Mutating a nanobody against a phage head-tail connector protein

The target, a head-tail connector protein from unclassified Caudoviricetes (possibly one domain of it): MNTLAPISLKDAKIHLKIDDDDDVEDAYIQGLILASEDFCEGRIFRTFDDVFTQYGHLPPVLKSYVLVVMTEMHQNRQLNSERQIHPNPFYERLIDKYIDYSKGC

The starting nanobody, numbered sequentially along the chain: EVQLVESGGGLVQAGDSLRLSCTASGRSISEFTVAWFRQAPGKEREFVSVIFFIDDAIDYADSVRGRFSISADSAKNTVYLQMNSLKPEDTAVYYCAVVRTLSSSSSSDDDDSTHWGQGTQVTVSS

The predicted pose of the binder on its target:
Amino acid sequence: MNTLAPISLKDAKIHLKIDDDDDVEDAYIQGLILASEDFCEGRIFRTFDDVFTQYGHLPPVLKSYVLVVMTEMHQNRQLNSERQIHPNPFYERLIDKYIDYSKGC
Amino acid sequence: EVQLVESGGGLVQAGDSLRLSCTASGRSISEFTVAWFRQAPGKEREFVSVIFFIDDAIDYADSVRGRFSISADSAKNTVYLQMNSLKPEDTAVYYCAVVRTLSSSSSSDDDDSTHWGQGTQVTVSS
């Protein structure tokens, strides 16, 4: 379980351009936040808590990565839910120094 | 479809500065995450700098941190890379790319998640 949550529901709605008092999708967005955090942790093979322990903070690039993943998942649900979604391999170069290679074999 | 044109490369002396530009057409550059990469002869393409328009966050490779600066002018649909205190090891072809974090294709030939410019050569002589 990830105890460090880099994105709150309020922050997510700001980035998705949803008014704070428009709560129609709150449960869905909370699920997207969790899915996006799990997705990004899966790419580095470690929890954000572990990264925070190593560096003393969550690196901004990982927060931004979670934000763009969440936004793209939200867009894909609204545009075309039939598409397969898989990580852009190019992002692996951005996040390489945070990857735990002992677990990624 | 987005088209990218890099410019501003050239031959300079160590210690000089250059500013690279990456201008997009077809779509707004702020729809994407925009990154600079470089590739020296015989080496793999390596990350240089990124700007995340979603939250305006910026990051740099450790080898250029403190010397290079990324910025954007949304009105001109352009991202810049200001390169100061250039070193011979900065010699490379510099590419800008617009990237998405996810691909909606099962094939690399259909991958619409990354689009590269043609590159601009930067040569730093000692």

Every structure and change in binding described here is a computed prediction rather than a measurement.

Trial 1. Problem: Binder alanine 57 (CDR2), which grazes target Ser64, goes to isoleucine, and valine 99 (CDR3), which rests on target Phe90 and Tyr91, to asparagine. Is this variant predicted to be a stronger binder? Solution: Yes, stronger, and it becomes the incumbent, the design to beat. Ile57 reaches target Pro60 and Val61, while Asn99 keeps both aromatic contacts and adds hydrogen bonds to target Asn88 and Tyr91. Added nonpolar contact, hydrogen bonding or both could explain the gain.

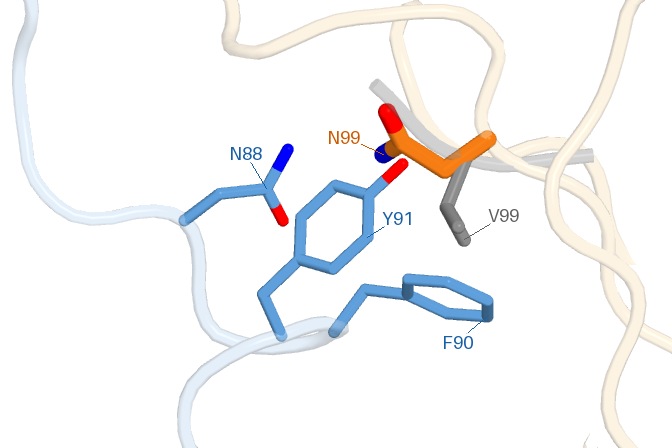
Valine 99 to asparagine, with the old side chain gray, the new one orange, and target Asn88, Phe90 and Tyr91 blue. Here and below, any dashes link polar atoms that lie close in one sampled model; the discussion ignores those that don't recur across predictions.

Trial 2. Problem: Binder alanine 35 (CDR1), against target Phe90, goes to serine; asparagine 99, bonded to target Asn88 and Tyr91, to serine; and leucine 102 (CDR3), among target Phe39, Val69, Ile85, Asn88 and Tyr91, to asparagine. Does this improve or worsen predicted binding? Solution: It improves it, and all three mutations carry forward. Both serines preserve their predecessors' contacts and Asn102 touches the target only lightly, so the contacts leave the gain unexplained.

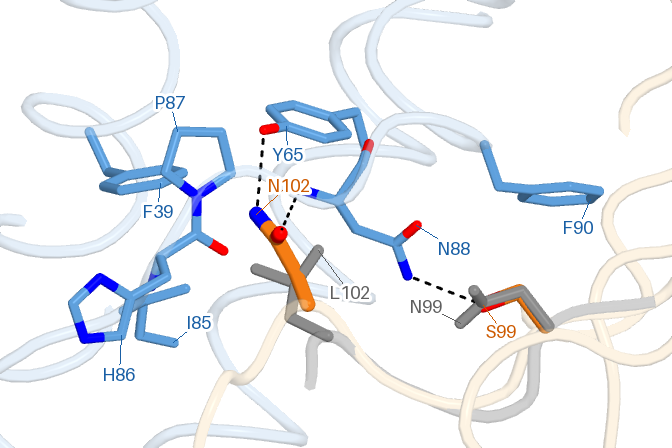
Leucine 102 to asparagine and asparagine 99 to serine, with target Phe39, Ile85, Asn88 and Phe90.

Trial 3. Problem: In CDR3, alanine 97 goes to leucine and threonine 114 to isoleucine, both from positions against target Phe90, while serine 105, brushing target Glu72 and Asn76, goes to tyrosine. Would modelled binding get stronger? Solution: No, it would weaken sharply, and the incumbent stays. No reliable complex emerges. All three side chains grow, so crowding is plausible.

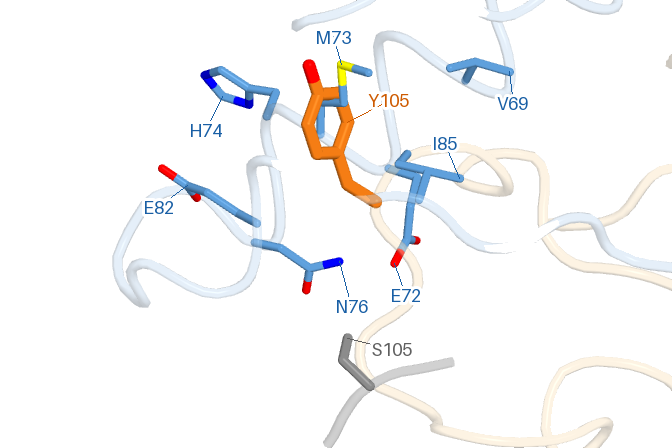
Serine 105 to tyrosine, laid onto the earlier pose near target Glu72, Met73 and Asn76.

Trial 4. Problem: Binder serine 35, against target Phe90, goes to asparagine; phenylalanine 52 (CDR2), among target Val61, Ser64, Val68, Tyr91 and Leu94, to tyrosine; and threonine 101 (CDR3), touching target Glu72 and Asn88, to glutamate. How does predicted binding compare with the incumbent's? Solution: It is far weaker, with no dependable placement, and the variant is dropped. Glu101 may repel target Glu72, and the hydroxyl of Tyr52 may suit its largely nonpolar surroundings poorly.

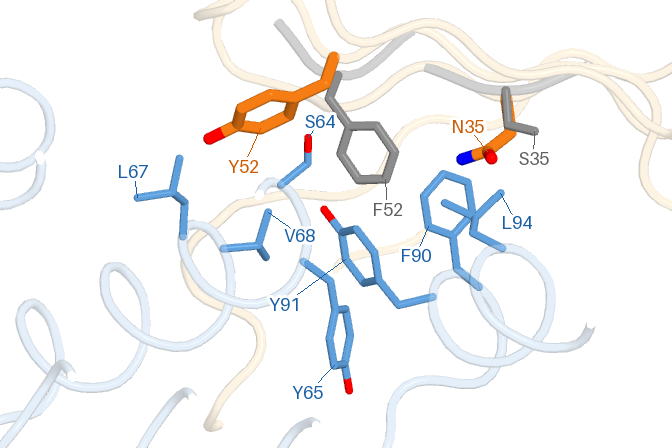
Phenylalanine 52 to tyrosine and serine 35 to asparagine, laid onto the earlier pose near target Val68, Phe90 and Tyr91.

Trial 5. Problem: Binder aspartate 55 (CDR2), hydrogen-bonded to target Ser64 and touching Leu67, goes to asparagine. In CDR3, valine 98, grazing target Phe90, goes to leucine, and serine 107, without steady contact, to glycine. Can this be regarded as beneficial in the model? Solution: Yes, and it becomes the incumbent. Asn55 and Leu98 keep the old contacts, Gly107 skims target His86, Pro87 and Pro89, and the backbone of binder Asn102 gains a bond to target Glu72. Removing a charge beside target Leu67 may help, as may a more flexible loop.

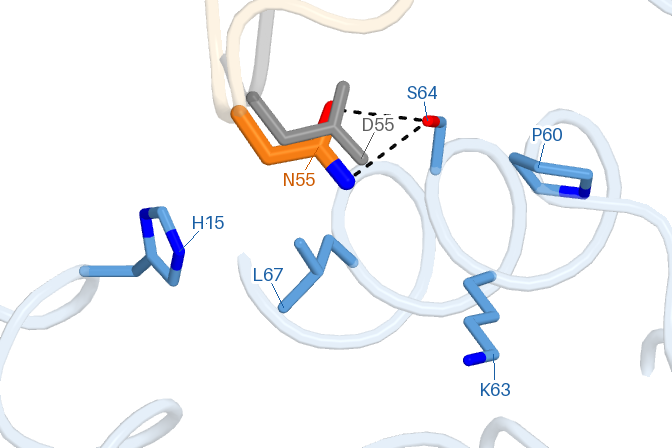
Aspartate 55 to asparagine, with target Lys63, Ser64 and Leu67.

Trial 6. Problem: In CDR3, alanine 97, against target Phe90, goes to serine; aspartate 109, salt-bridged to target Arg93, to glutamate; and serine 113, hydrogen-bonded to target Asn88, to proline. True or false: this variant is expected to outperform the incumbent. Solution: False, it underperforms and is set aside. Ser97 still meets target Phe90, but Glu109 loses the salt bridge and Pro113, lacking a hydroxyl, loses the hydrogen bond. Those losses probably account for the decline.

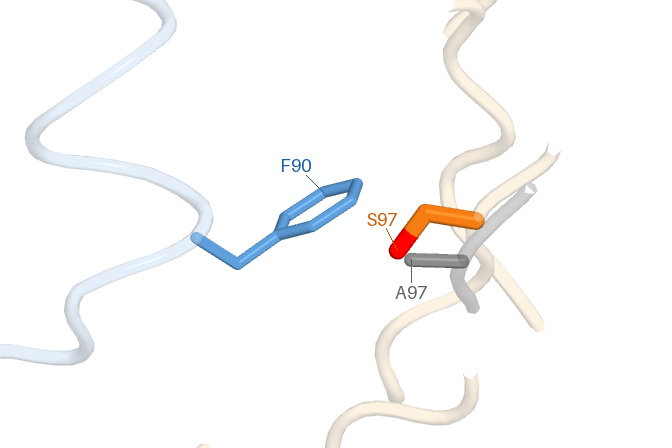
Alanine 97 to serine, beside target Phe90.

Trial 7. Problem: Binder phenylalanine 52, in its largely nonpolar target patch, goes to lysine. In CDR3, serine 103, bonded to target Glu72, goes to arginine, and serine 104, paired with the backbone of target His86, to glutamine. Is this a stronger binder in the prediction? Solution: No, it is much weaker and is discarded. The model cannot place it with confidence. Burying a charge at 52 is a likely cost, and the longer loop residues may not fit.

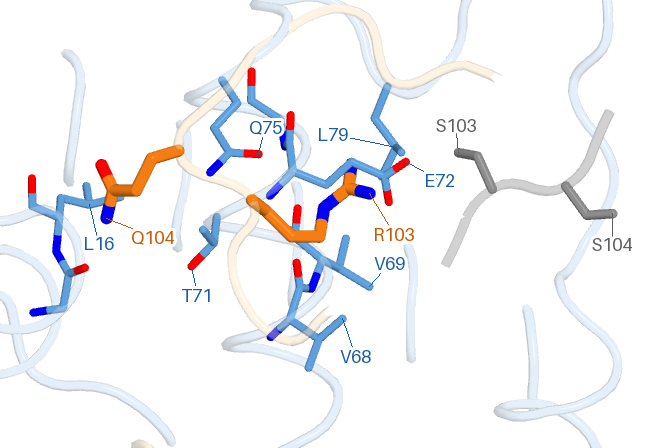
Serine 103 to arginine and serine 104 to glutamine, laid onto the earlier pose near target Thr71, Glu72 and Gln75.

Trial 8. Problem: Binder threonine 33 (CDR1), hydrogen-bonded to target Tyr91, goes to valine; asparagine 102, bonded to target Tyr65, Glu72 and Asn88, to leucine; and glycine 107, skimming target His86, to serine. Does predicted binding improve or worsen? Solution: It worsens greatly, with no trustworthy complex, so the incumbent stands. Valine resembles threonine in shape but cannot make its side-chain hydrogen bond, which makes position 33 a suspect.

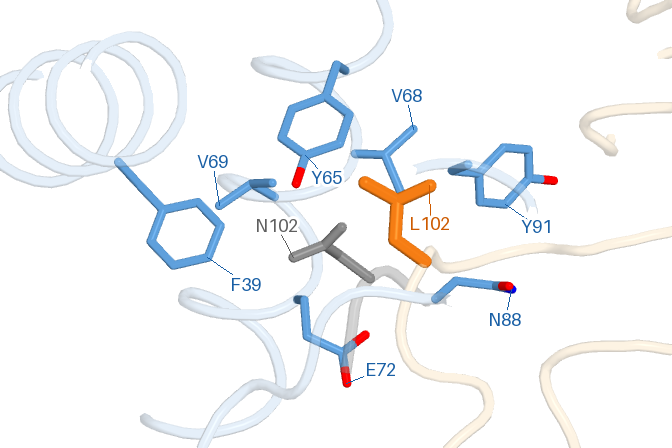
Asparagine 102 to leucine, with target Tyr65, Val69, Glu72 and Asn88.

Trial 9. Problem: Binder serine 30 (CDR1) goes to arginine and aspartate 112 (CDR3) to glutamate, neither having steady target contact, while asparagine 102, bonded to target Tyr65, Glu72 and Asn88, goes to leucine. Would modelled binding get stronger? Solution: Yes, it would, and this becomes the incumbent. Arg30 and Glu112 make no lasting contact. Leu102 nestles among target Phe39, Glu72, Met73 and Ile85, and binder Asp59 gains a salt bridge to target Lys97. Nonpolar burial may help, although leaving leucine also accompanied a gain in trial 2, so context evidently matters. Trial 8's loss now points toward Val33 or Ser107.

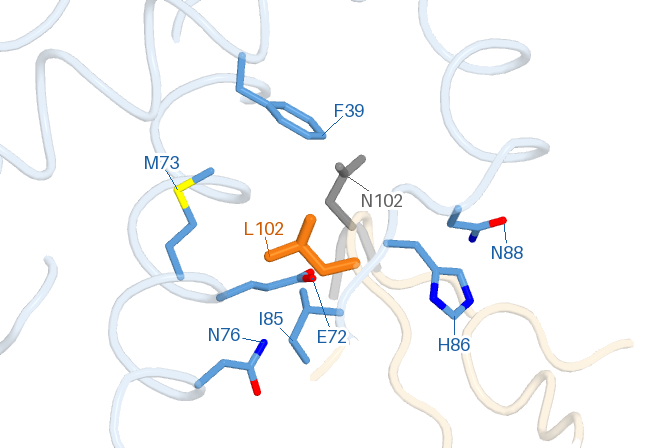
Asparagine 102 to leucine, with target Phe39, Glu72, Met73 and Ile85.

Trial 10. Problem: Binder isoleucine 54 (CDR2), against target His15, Leu67 and Val68, goes to threonine, and leucine 102, in the target's Phe39 and Met73 pocket, to glycine. How does the variant compare in predicted binding? Solution: It binds far more weakly, lacks a credible pose and is not kept. Stripping nonpolar surface from two sites at once is the likely cause.

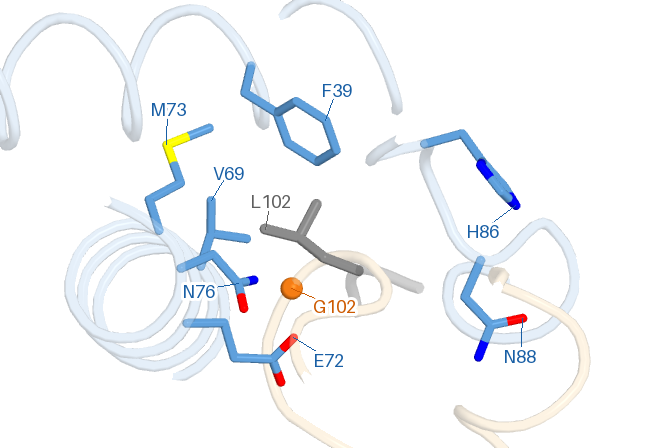
Leucine 102 to glycine, laid onto the earlier pose near target Phe39, Glu72 and Met73.

Trial 11. Problem: Binder leucine 102, in that pocket, goes to arginine; serine 103, bonded to target His86, to threonine; and serine 104, bonded to target Arg83, to aspartate. Is this expected to benefit engagement of the target? Solution: No, it is highly detrimental, and the incumbent remains. Arg102 leaves the nonpolar residues for target Glu72 and Gln75, Thr103 trades target His86 for Glu72, and Asp104 only brushes target Arg83. Seemingly complementary charges apparently cannot replace the pocket contacts and backbone pairing.

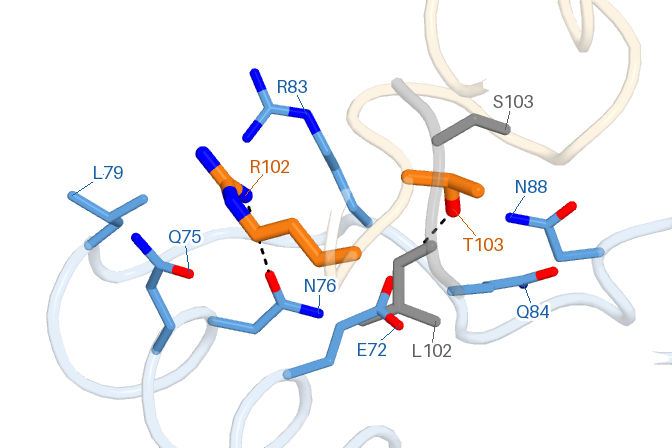
Leucine 102 to arginine and serine 103 to threonine, with the old binder laid onto the new pose near target Glu72, Gln75 and Arg83.

Trial 12. Problem: Binder isoleucine 54, against target His15, Leu67 and Val68, goes to valine, and asparagine 55, hydrogen-bonded to target Ser64, to isoleucine. True or false: the variant would beat the incumbent in predicted binding. Solution: False, it falls far short and is dropped. Its placement is uncertain, but Ile55 cannot offer a side-chain hydrogen bond and Val54 has less reach.

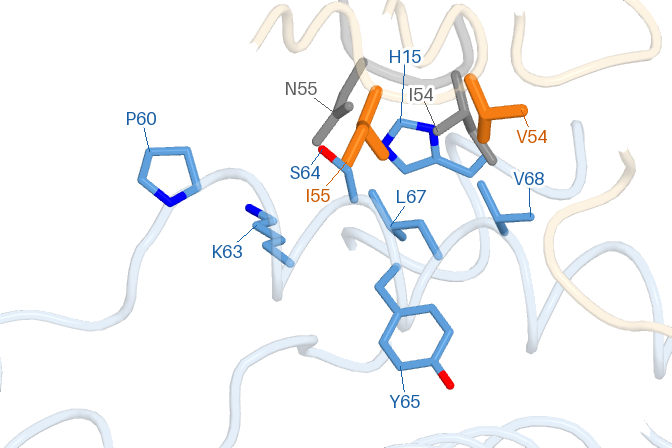
Asparagine 55 to isoleucine and isoleucine 54 to valine, laid onto the earlier pose near target His15, Ser64 and Leu67.

Trial 13. Problem: Binder asparagine 55, bonded to target Ser64, goes to isoleucine, and leucine 102, against target Phe39 and Met73, to glycine. Is this predicted to bind more strongly? Solution: No, much more weakly, with no convincing complex, and it is rejected. Losing a hydrogen bond and emptying the pocket could both hurt, but neither mutation is tested alone.

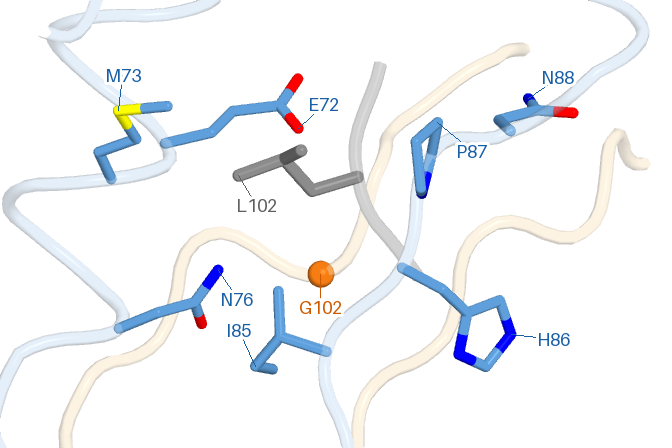
Leucine 102 to glycine, laid onto the earlier pose near target Glu72, Met73 and Ile85.

Trial 14. Problem: Binder serine 35, grazing target Leu94, goes to alanine; serine 99, against target Phe90 and Tyr91, to valine; and arginine 100 (CDR3), touching target Glu72 and bonded to Gln75 and Asn88, to proline. Does this improve or worsen modelled binding? Solution: It worsens it severely, leaving no reliable pose, and the incumbent holds. Two mutations restore starting residues, so suspicion falls first on proline, which restricts the backbone and cannot donate hydrogen bonds.

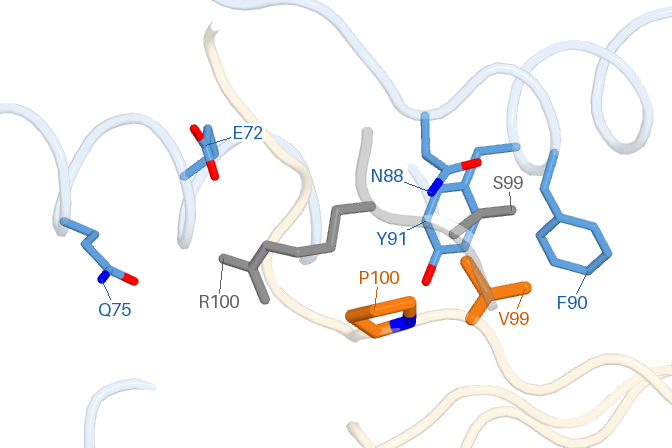
Serine 99 to valine and arginine 100 to proline, with target Glu72, Gln75, Asn88 and Tyr91.

Trial 15. Problem: Binder serine 99, against target Phe90 and Tyr91, goes to valine, and threonine 101, against target Val68, Val69 and Tyr91, to isoleucine. Would predicted binding get stronger? Solution: No, it would weaken greatly, so neither mutation stays. Val99 loses target Phe90, yet Ile101 adds target Tyr65 and keeps its backbone bonds to Glu72 and Asn88. The contacts hardly explain so large a drop, though a preference for polar residues at 99 would fit trials 1, 2 and 14.

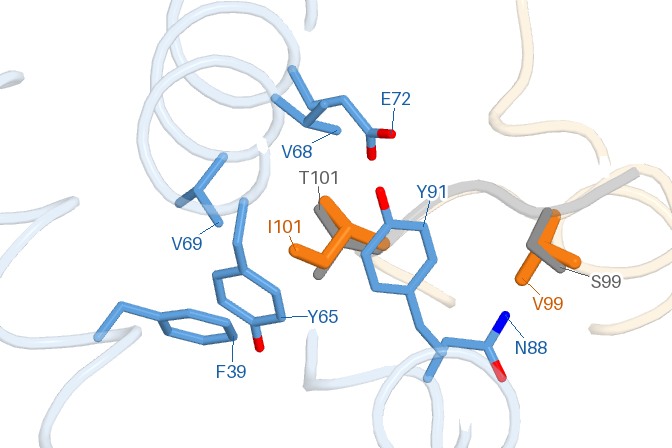
Threonine 101 to isoleucine and serine 99 to valine, with target Tyr65, Val68, Glu72 and Tyr91.

Trial 16. Problem: Binder threonine 33, bonded to target Tyr91, goes to leucine; isoleucine 54, against target His15, Leu67 and Val68, to lysine; and leucine 102, in its pocket, to valine. How does computed binding compare with the incumbent's? Solution: It is far weaker, with no settled placement, and the variant is abandoned. As in trial 8, position 33 loses its hydroxyl, and Lys54 probably brings a charge onto a nonpolar patch.

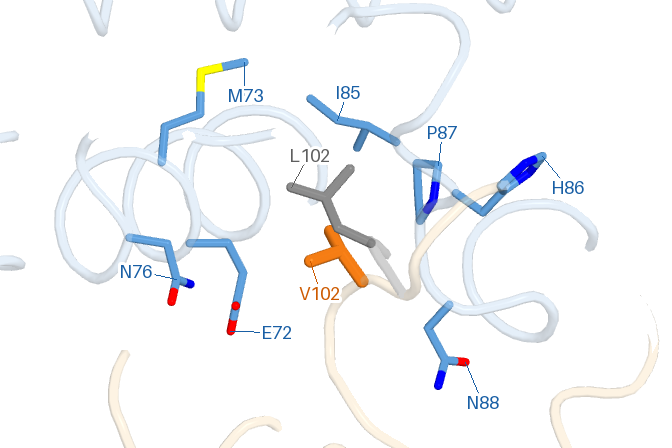
Leucine 102 to valine, with target Glu72, Met73 and Ile85.

Trial 17. Problem: Binder phenylalanine 52, against target Val61 and Ser64, goes to tyrosine; serine 104, bonded to target Arg83, to lysine; and threonine 114, bonded to target Asn88 and touching Phe90, to valine. Can this be considered beneficial in the prediction? Solution: No, it is very detrimental and is not adopted. No dependable complex forms in the model. Lys104 may repel target Arg83, Val114 lacks the bonding hydroxyl, and Tyr52 again accompanies a loss.

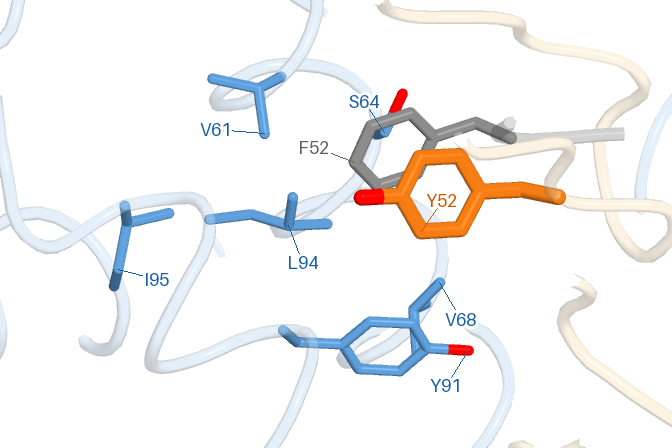
Phenylalanine 52 to tyrosine, with target Val61, Ser64, Val68 and Tyr91.

Trial 18. Problem: In CDR2, valine 50, grazing target Leu94, and phenylalanine 52, against target Val61 and Ser64, both go to glycine, while leucine 102, in its pocket, goes to valine. True or false: the variant is predicted to outperform the incumbent. Solution: False, it underperforms by a wide margin and is dropped. The binder shifts, both glycines only skim target Phe90, Val102 loses target Phe39 and Ile85, and binder Thr33 loses its bond to target Tyr91. The missing CDR2 bulk probably unseats the nanobody.

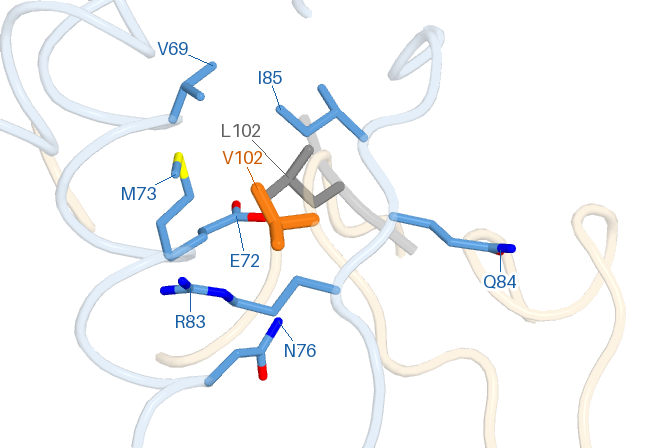
Leucine 102 to valine, with target Val69, Glu72, Met73 and Arg83.

Trial 19. Problem: Binder arginine 100, touching target Glu72, Gln75 and Asn88, goes to asparagine; leucine 102, in its pocket, to threonine; and serine 105, paired with the backbone of target Gln84, to lysine. Is this a stronger binder in the model? Solution: No, it binds about as well, and the incumbent stays. Asn100 makes little contact, but Thr102 takes over much of Thr101's role, touching target Val68, Val69 and Tyr91 and bonding to Glu72 and Asn88. Lys105 meets target Gln84 and His86. The loop appears to compensate by slipping one residue along.

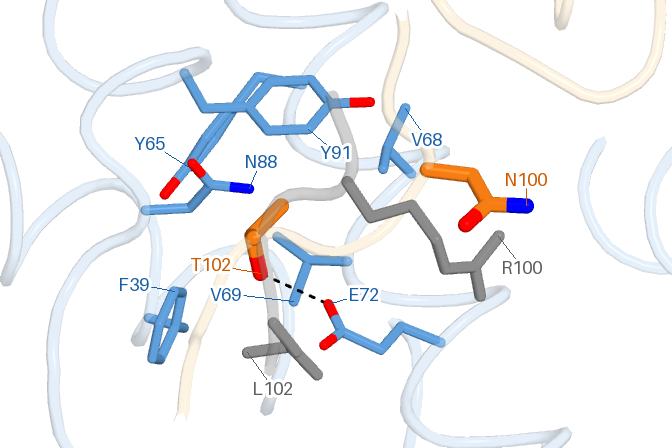
Leucine 102 to threonine and arginine 100 to asparagine, with target Tyr65, Val68, Glu72 and Asn88.

The best design overall comes from trial 9, has a confidently modelled interface and is predicted to bind far better than the start: EVQLVESGGGLVQAGDSLRLSCTASGRSIREFTVSWFRQAPGKEREFVSVIFFINDIIDYADSVRGRFSISADSAKNTVYLQMNSLKPEDTAVYYCALSRTLSSSSGSDDDESTHWGQGTQVTVSS

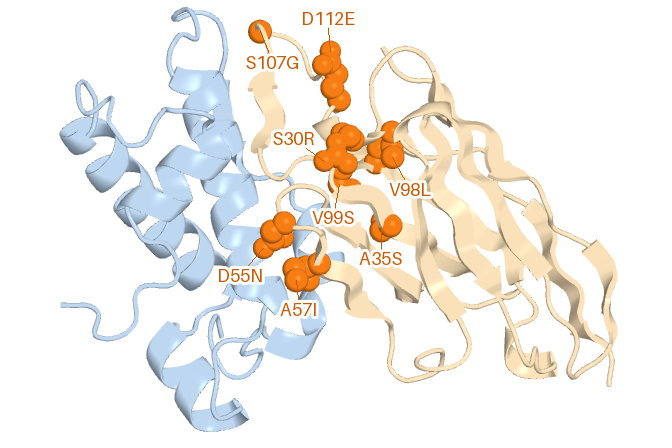
The final complex, with the target pale blue, the binder pale orange and side chains that differ from the start as orange spheres.

Because mutations always come in groups, single-position preferences remain inferences. Along the target's helical surface, the predictions favor nonpolar bulk from CDR2: Phe52 against target Val61, Ile54 against His15, Leu67 and Val68, and Ile57 against Pro60 and Val61. They favor polar partners nearby, with binder Asn55 bonding to target Ser64 and Thr33 to Tyr91.

In CDR3, they favor a small polar residue at 99 beside target Phe90 and Tyr91, and threonine at 101, its backbone bonded to target Glu72 and Asn88. Leucine at 102 suits the target's Phe39, Met73 and Ile85 pocket, although asparagine and threonine are accommodated with different contacts. Binder serines 103 to 105 follow the target's Arg83 to His86 stretch, and hydroxyls at 113 and 114 bond to target Asn88. The predictions argue against replacing Phe52 or Ile54, removing those hydrogen bonds, placing charges on the nonpolar patches, and using proline at 100 or 113 or glycine at 102.